# A nanobody against a Deinococci nucleotidyltransferase domain

A tyrosine projects from a helix of the target, among leucines and a glycine, near strands that carry acidic side chains. The target is a nucleotidyltransferase domain-containing protein from Deinococci, and the binder is a 124-residue nanobody. All structures and changes in binding described here are predictions, not measurements.

Target sequence: MFNLERASEQAREHRVKRLELFGSAARGTPNPGDYDFLVEFEPLPPLEHGRMYLGLLDALEKLCDAKVDLLERTAIQNPYFLSAIEADRKVLYAA

Starting nanobody: QVQLVESGGSLVQPGGSLRLSCAASGRTYGIFHVGWFRQAPGKEREFVAAIDWIDGSTNYADSAKGRFTLSRDNTKNTVYLQMNSLKPDDTAVYYCAASQFGGYGELDFEFGYWGQGTQVTVSS

Modelled complex:
């Protein structure tokens, strides 16, 4: 199914500070239709940030062979959402 | 996994006003910007206006400043573009777009989700 080592390699190649899995895939659901990732990038200029985001998204969709929701941690200000996923979050990479 | 549906496009006379709506549905958490682009026949798609979903700040193209106002309804995940003092040059298909990562919030490549477009025609 999902290769943690290759996901960590992609995170490093795309200037990621932290990458986590959450949702049904993190809970161990067999053959999840979607994969949900939470990402934090190194501080980057806007154009480089966009390149890293889009490159990582493409890489993760190829690794998962599925649709990926790649959400940046800094965009999520809703404490209910963060609390709801806390039990599911699985760290895949941390610099 | 975000769907965007535009509405409100119409035929109006020069000097008229029109309000466009963009409703977002699906997995809308994590959106950074929602905004409007437009494409007139024979031209490249161009930025009109966008709102930063996190701090609520707005950014407008020079052609829209002073005439267009972007606002949102947080309870309905809906963004509105109020267009006043419309000119024939504003004739275009208007597209709603959303981005999921931080950026300038005005560059076409930053927006990964797009609506089908709504036609605005301003004719004398």
């Amino acid at each position: 199914m999902f290769n943690l080592e290759r996901a960590s390699e992609q995170a490093r190649e795309h200037r990621v500070k932290r990458l986590e899995l959450f949702g049904s895939a993190a809970r161990g659901t067999p053959n999840p239709g979607d994969y949900d990732f939470l990402v934090e990038f190194e501080p980057l200029p806007p154009l480089e940030h966009g390149r890293m985001y889009l490159g990582l998204l493409d890489a993760l969709e190829k690794l998962c062979d599925a649709k990926v929701d790649l959400l940046e941690r800094t965009a999520i200000q809703n404490p209910y959402f963060l609390s709801a996923i806390e039990a599911d979050r699985k760290v895949l990479y941390a610099a | 996994q975000v769907q965007l549906v535009e509405s409100g496009g119409s035929l109006v006379q020069p000097g008229g006003s029109l309000r466009l709506s963009c409703a977002a549905s699906g997995r809308t958490y994590g959106i950074f910007h929602v905004g409007w682009f437009r494409q007139a026949p024979g031209k490249e798609r161009e930025f009109v206006a966008a709102i930063d979903w996190i701090d609520g700040s707005t950014n407008y193209a020079d052609s829209a400043k002073g005439r267009f106002t972007l606002s949102r309804d947080n309870t309905k995940n809906t963004v509105y573009l109020q267009m006043n003092s419309l000119k024939p040059d504003d004739t275009a298909v208007y597209y709603c777009a959303a981005s999921q990562f931080g950026g300038y919030g005005e560059l076409d490549f930053e927006f990964g989700y797009w609506g089908q477009g709504t036609q605005v025609t301003v004719s004398s």

Numbering runs sequentially along each chain rather than following an antibody scheme. Every mutation is in the nanobody, and each variant is built on and compared with the incumbent, the best design so far.

## Arginine in place of Gln100

Arginine at this CDR3 position is predicted to stabilize the complex, and the variant becomes the incumbent. The starting design has no reliable docking position, whereas Arg100 forms a salt bridge with target Asp69 and rests against target Leu71. Its positive tip and long hydrocarbon stem plausibly suit this pairing of acid and leucine.

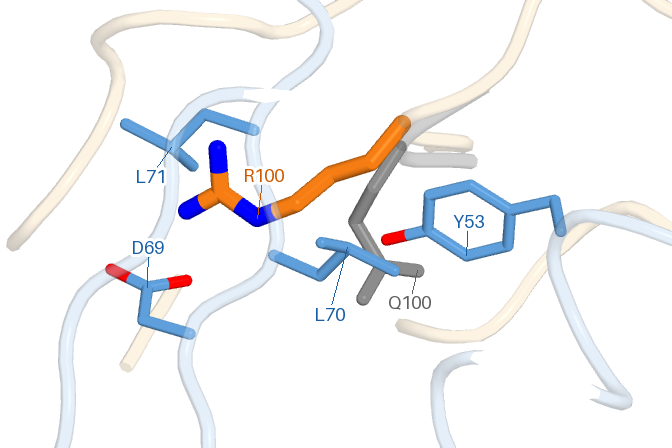
Arginine in place of Gln100 near target Asp69 and Leu71, with the old side chain gray, the new one orange and target residues blue. Only one of the repeated predictions is pictured each time, with dashes for its possible hydrogen bonds; the description keeps to bonds found in a majority of the models.

## Asparagine in place of Phe101

This CDR3 mutation lowers predicted affinity and is dropped. Phe101 lies against target Gly50, Tyr53, Leu54 and Glu72; asparagine keeps only Tyr53. Binder Phe109 gains contact with target Arg51, apparently too little compensation in this setting.

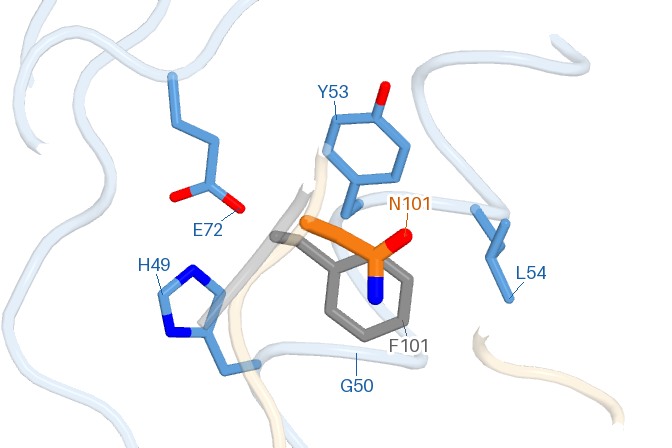
Asparagine in place of Phe101, with target Gly50, Tyr53, Leu54 and Glu72.

## Asparagine in place of Tyr29

Asparagine here in CDR1 is predicted to be very damaging. Tyr29 leans on target Phe81, and without it the model cannot place the nanobody with confidence. A small amide is probably a poor substitute for ring-to-ring contact.

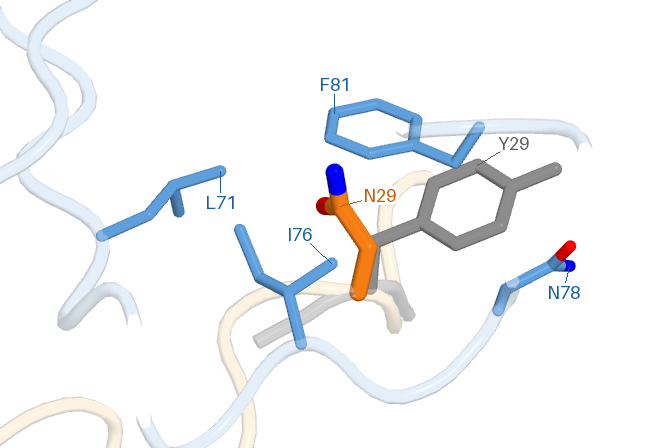
Asparagine in place of Tyr29, overlaid on the incumbent's pose near target Leu71 and Phe81.

## Isoleucine in place of Tyr113

Predicted binding is reduced with isoleucine at this CDR3 position. Tyr113 only grazes target Asp69, and isoleucine makes no lasting target contact. Binder Arg27 also loses its contact with Asp69, so the tyrosine may help position its neighbours.

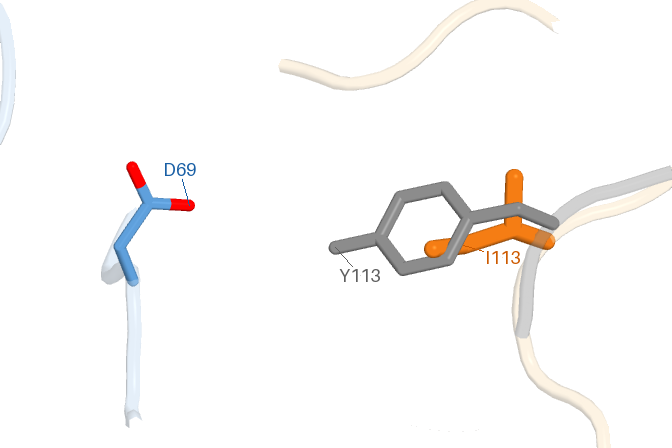
Isoleucine in place of Tyr113, with target Asp69.

## Tryptophan in place of Phe101

Tryptophan is predicted to destabilize the complex, and the docking becomes uncertain. The larger ring may not fit where phenylalanine lies, against the target's helix at Gly50, Tyr53 and Leu54.

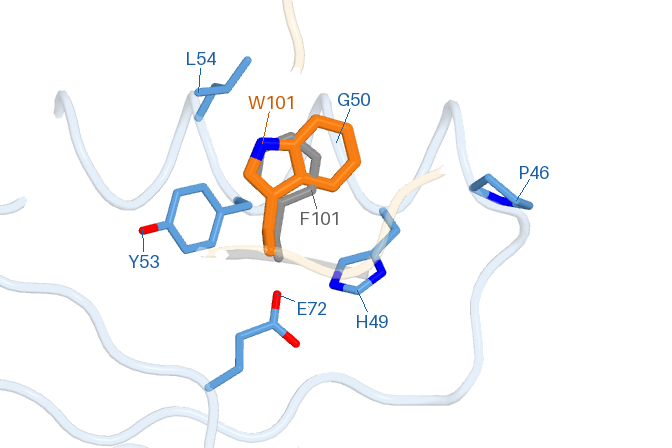
Tryptophan in place of Phe101, with target Gly50, Tyr53, Leu54 and Glu72.

## Lysine in place of Tyr113

Predicted affinity is much lower with lysine, and no dependable pose emerges. A positive charge near target Asp69 looks attractive, but it seemingly cannot replace whatever support the ring provides.

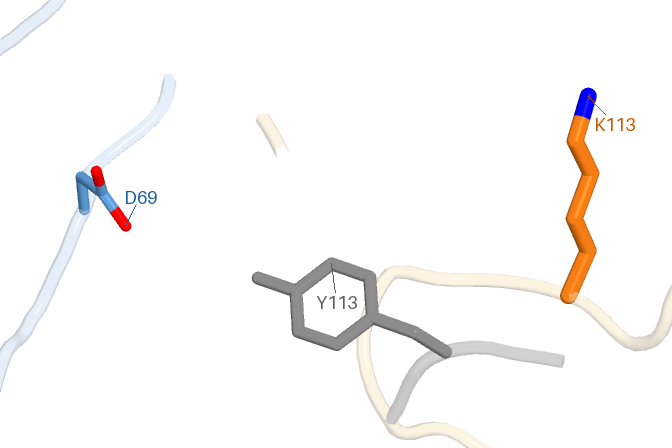
Lysine in place of Tyr113, overlaid on the incumbent's pose near target Asp69.

## Glutamate in place of Tyr29

Glutamate is predicted to destabilize the complex severely, leaving its geometry unresolved. Like asparagine, it removes the ring that meets target Phe81, and burying a charge there would likely be costly.

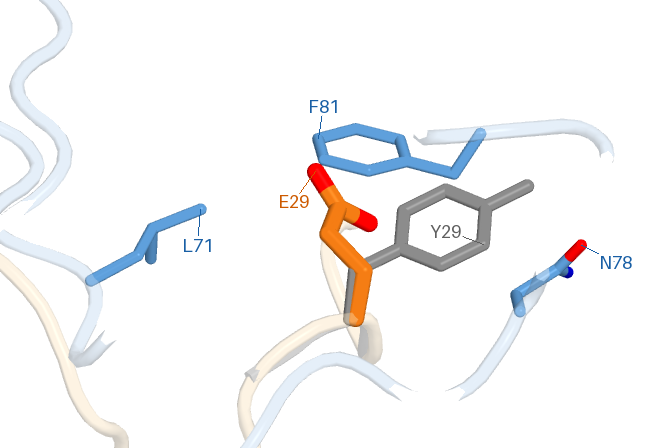
Glutamate in place of Tyr29, overlaid on the incumbent's pose near target Leu71 and Phe81.

## Arginine in place of Phe32 and methionine in place of Phe101

Together these mutations greatly reduce predicted binding. The incumbent sets Phe32, in CDR1, against target Glu72 and Ala75, and Phe101 against the helix around target Tyr53. With both rings gone the pose is unsettled, and neither mutation can be blamed individually.

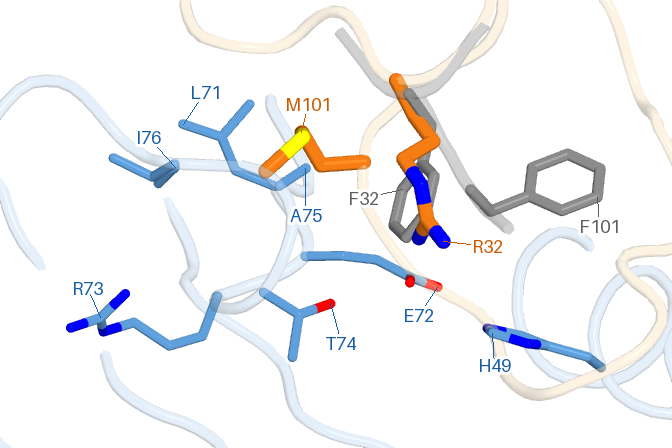
Arginine in place of Phe32 and methionine in place of Phe101, overlaid on the incumbent's pose near target His49, Glu72 and Ala75.

## Leucine in place of Gly102

Leucine at this CDR3 position is predicted to be highly damaging. Gly102 brushes target His49 and Glu72, while the variant finds no convincing placement. There may be no room for a side chain.

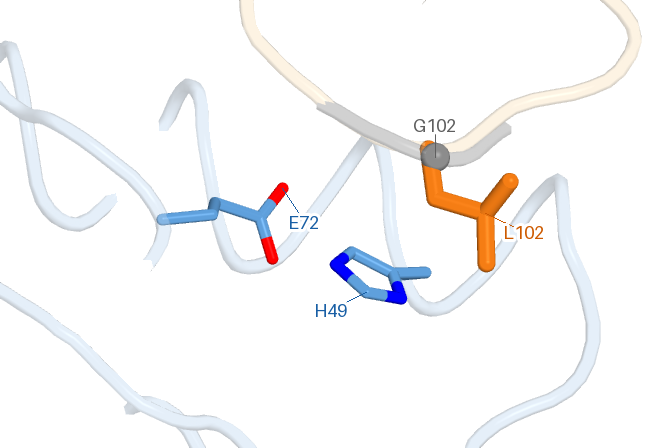
Leucine in place of Gly102, with target His49 and Glu72.

## Isoleucine in place of Phe32

Predicted affinity is lower with isoleucine, and the pose becomes doubtful. Hydrophobicity alone seems insufficient: a flat ring probably covers target Glu72 and Ala75 better than a branched chain.

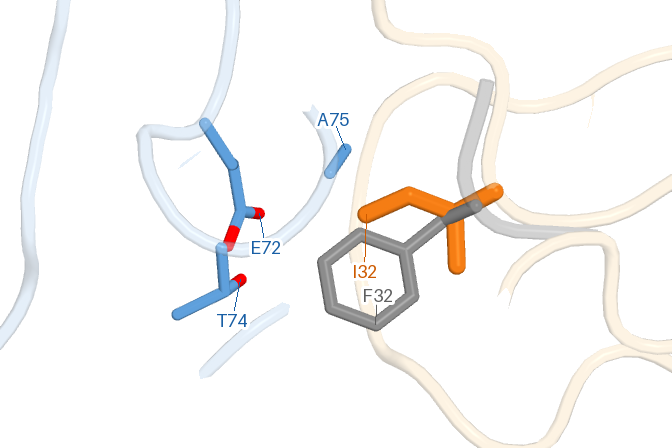
Isoleucine in place of Phe32, with target Glu72, Thr74 and Ala75.

## Tyrosine in place of Phe101

Tyrosine sharply reduces predicted binding. It adds only a hydroxyl, yet the model loses confidence in the docking. As with tryptophan, the space beside target Gly50 and Tyr53 may exclude anything larger than phenylalanine.

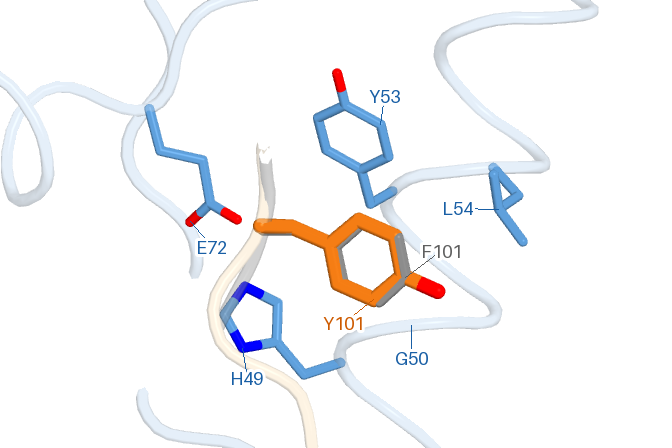
Tyrosine in place of Phe101, with target Gly50, Tyr53, Leu54 and Glu72.

## Glycine in place of Tyr113

Glycine is predicted to destabilize the complex greatly, and no clear pose survives. Losing a faint contact with target Asp69 hardly explains this; a loosened CDR3 might.

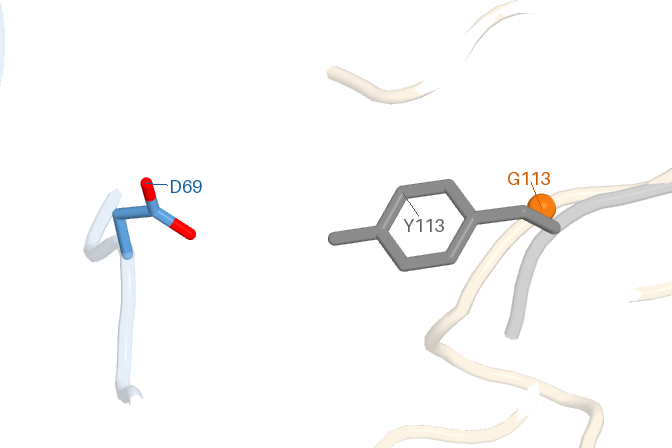
Glycine in place of Tyr113, overlaid on the incumbent's pose near target Asp69.

## Threonine in place of Gly102

Predicted affinity falls steeply with threonine, and the placement is unreliable. Polar and nonpolar replacements now fare alike, suggesting that the approach to target His49 and Glu72 needs glycine's small size or backbone freedom.

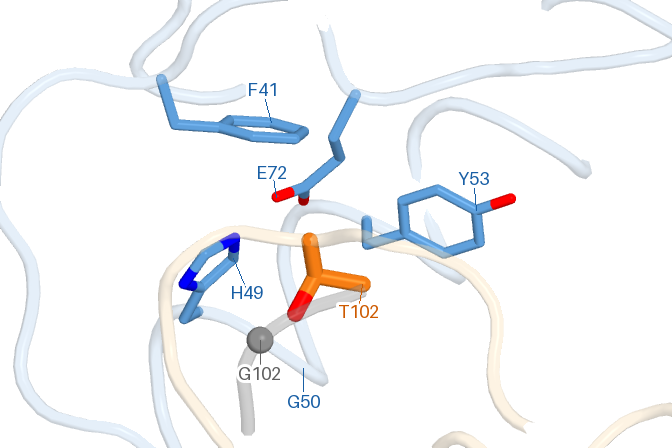
Threonine in place of Gly102, overlaid on the incumbent's pose near target His49 and Glu72.

## Asparagine in place of Tyr113

Asparagine is also predicted to be very damaging, with the docking left undefined. Nonpolar, charged, minimal and polar replacements all lose to tyrosine, which suggests a structural role beyond its light touch on target Asp69.

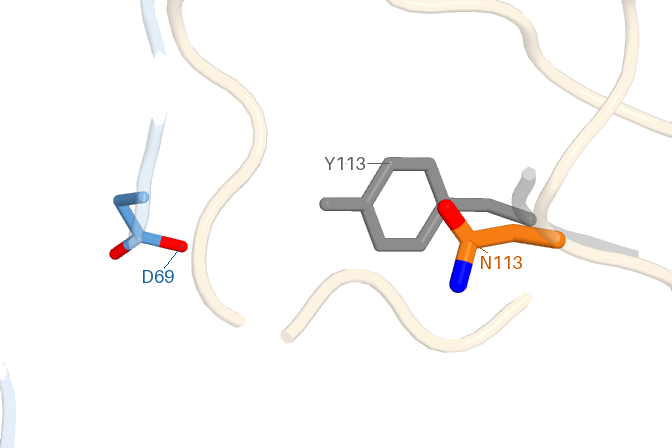
Asparagine in place of Tyr113, with target Asp69.

## Phenylalanine in place of Arg100

Predicted binding is much reduced with phenylalanine, and the pose is again uncertain. A ring could cover target Leu71 but, like the original glutamine, offers target Asp69 no positive charge. The incumbent keeps Arg100.

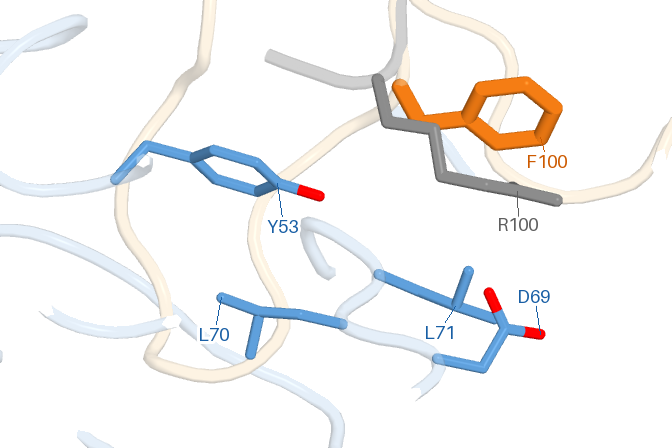
Phenylalanine in place of Arg100, overlaid on the incumbent's pose near target Asp69 and Leu71.

## Valine in place of Ile54

Valine at this CDR2 position is predicted to be advantageous, and the variant becomes the incumbent. Both side chains sit against target Ala75, so the contacts do not explain the gain. The shorter one may simply fit more comfortably.

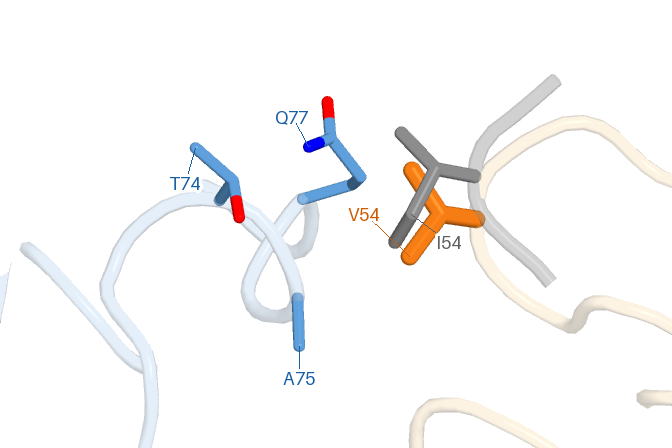
Valine in place of Ile54, with target Thr74, Ala75 and Gln77.

## Phenylalanine in place of Tyr29 and glutamate in place of Phe109

This pair lowers predicted affinity and is discarded. In the incumbent, Tyr29 meets target Leu71 and Phe81; phenylalanine keeps only Phe81. In CDR3, Phe109 covers target Leu47 and Leu54, whereas glutamate scarcely reaches Leu54. Binder Phe32 also loses target Glu72. A charge is a plausible misfit among leucines, but the two effects cannot be separated.

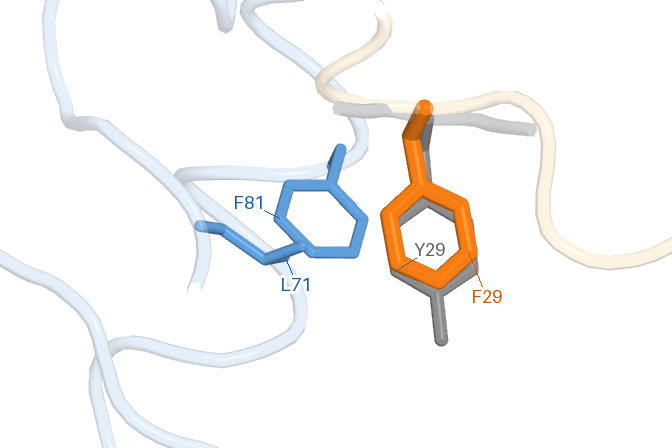
Phenylalanine in place of Tyr29, with target Leu71 and Phe81.

## Asparagine in place of Phe101 and serine in place of Tyr104

These CDR3 mutations together are predicted to stabilize the complex greatly, and both enter the incumbent. Asn101 gives up the ring's contacts with target Leu54 and Glu72, but stays against target Gly50 and Tyr53 and hydrogen-bonds to the Gly50 backbone. Tyr104 lies on target Pro46 and Leu47, while serine only skims Pro46.

Also lost are binder Arg27's packing against target Asp69, binder Gly102's backbone hydrogen bond to target His49, and binder Phe109's contact with target Leu47. Perhaps the smaller residues let the loop settle differently. Asn101 alone lowers predicted affinity in the earlier Ile54 background, and Ser104 is never tried alone, so the credit belongs to the combination.

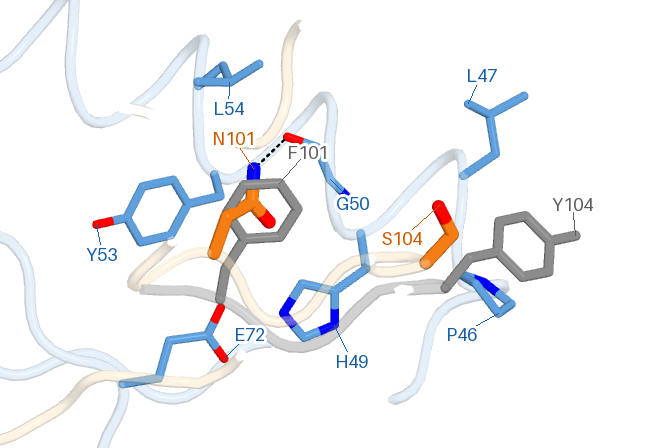
Asparagine in place of Phe101 and serine in place of Tyr104, with target Pro46, Leu47, Gly50 and Tyr53.

## Tyrosine in place of Ile31 and leucine in place of Phe109

The pair is predicted to be severely damaging, so the incumbent stands. Ile31, in CDR1, just reaches target Ala75, and Phe109 now rests on target Arg51 and Leu54. The variant has no trustworthy pose; crowding at 31, a lost ring at 109, or both could be responsible.

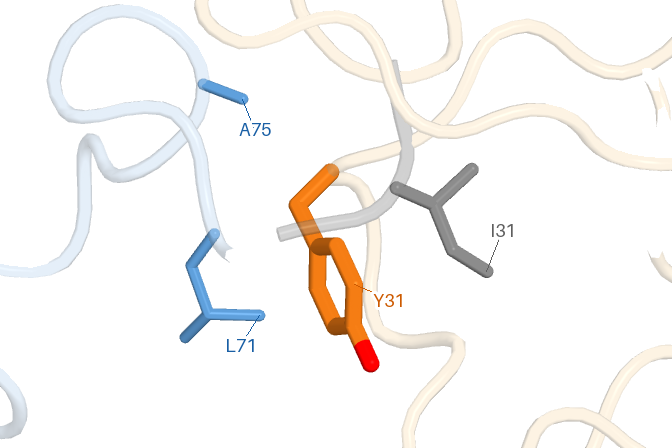
Tyrosine in place of Ile31, overlaid on the incumbent's pose near target Leu71 and Ala75.

## The best design

The best design carries Val54, Arg100, Asn101 and Ser104. Its predicted binding is greatly improved over the start, and its interface is modelled with confidence.

Final sequence: QVQLVESGGSLVQPGGSLRLSCAASGRTYGIFHVGWFRQAPGKEREFVAAIDWVDGSTNYADSAKGRFTLSRDNTKNTVYLQMNSLKPDDTAVYYCAASRNGGSGELDFEFGYWGQGTQVTVSS

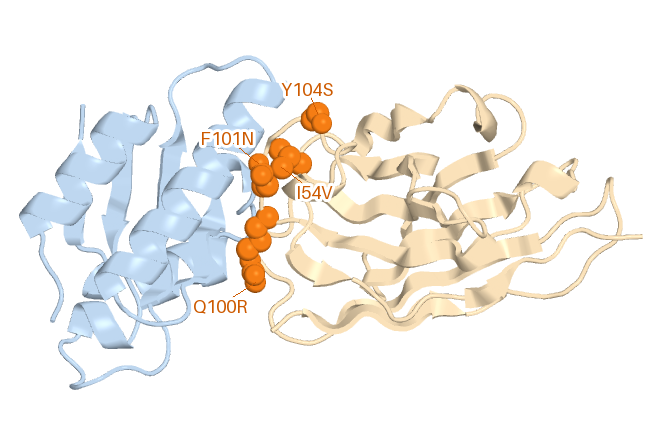
The whole final complex, with the target pale blue, the nanobody pale orange and side chains that differ from the start as orange spheres.

## What this target wants

The predictions favor positive charge near the target's aspartates. In the final model, binder Arg27, never mutated, forms salt bridges with target Asp34, Asp36 and Asp69. Arg100, preferred to glutamine and phenylalanine, now rests on target Leu71 without its earlier salt bridge.

They also favor keeping the binder's rings: Tyr29 on target Leu71 and Phe81, Phe32 on target Glu72 and Ala75, and Phe109 on target Arg51 and Leu54, although 109 is only changed in pairs. Tyr113 is worth keeping despite its slight contact.

Elsewhere, compact side chains are preferred: Val54 against target Thr74 and Ala75; Asn101, accompanied by Ser104, against target Gly50 and Tyr53; and Gly102, whose backbone hydrogen-bonds to target Glu72.

The predictions argue against small polar or acidic residues at binder position 29, rings larger than phenylalanine at 101, added side chains at 102, and giving up the arginine at 100 or the rings at 32 and 113.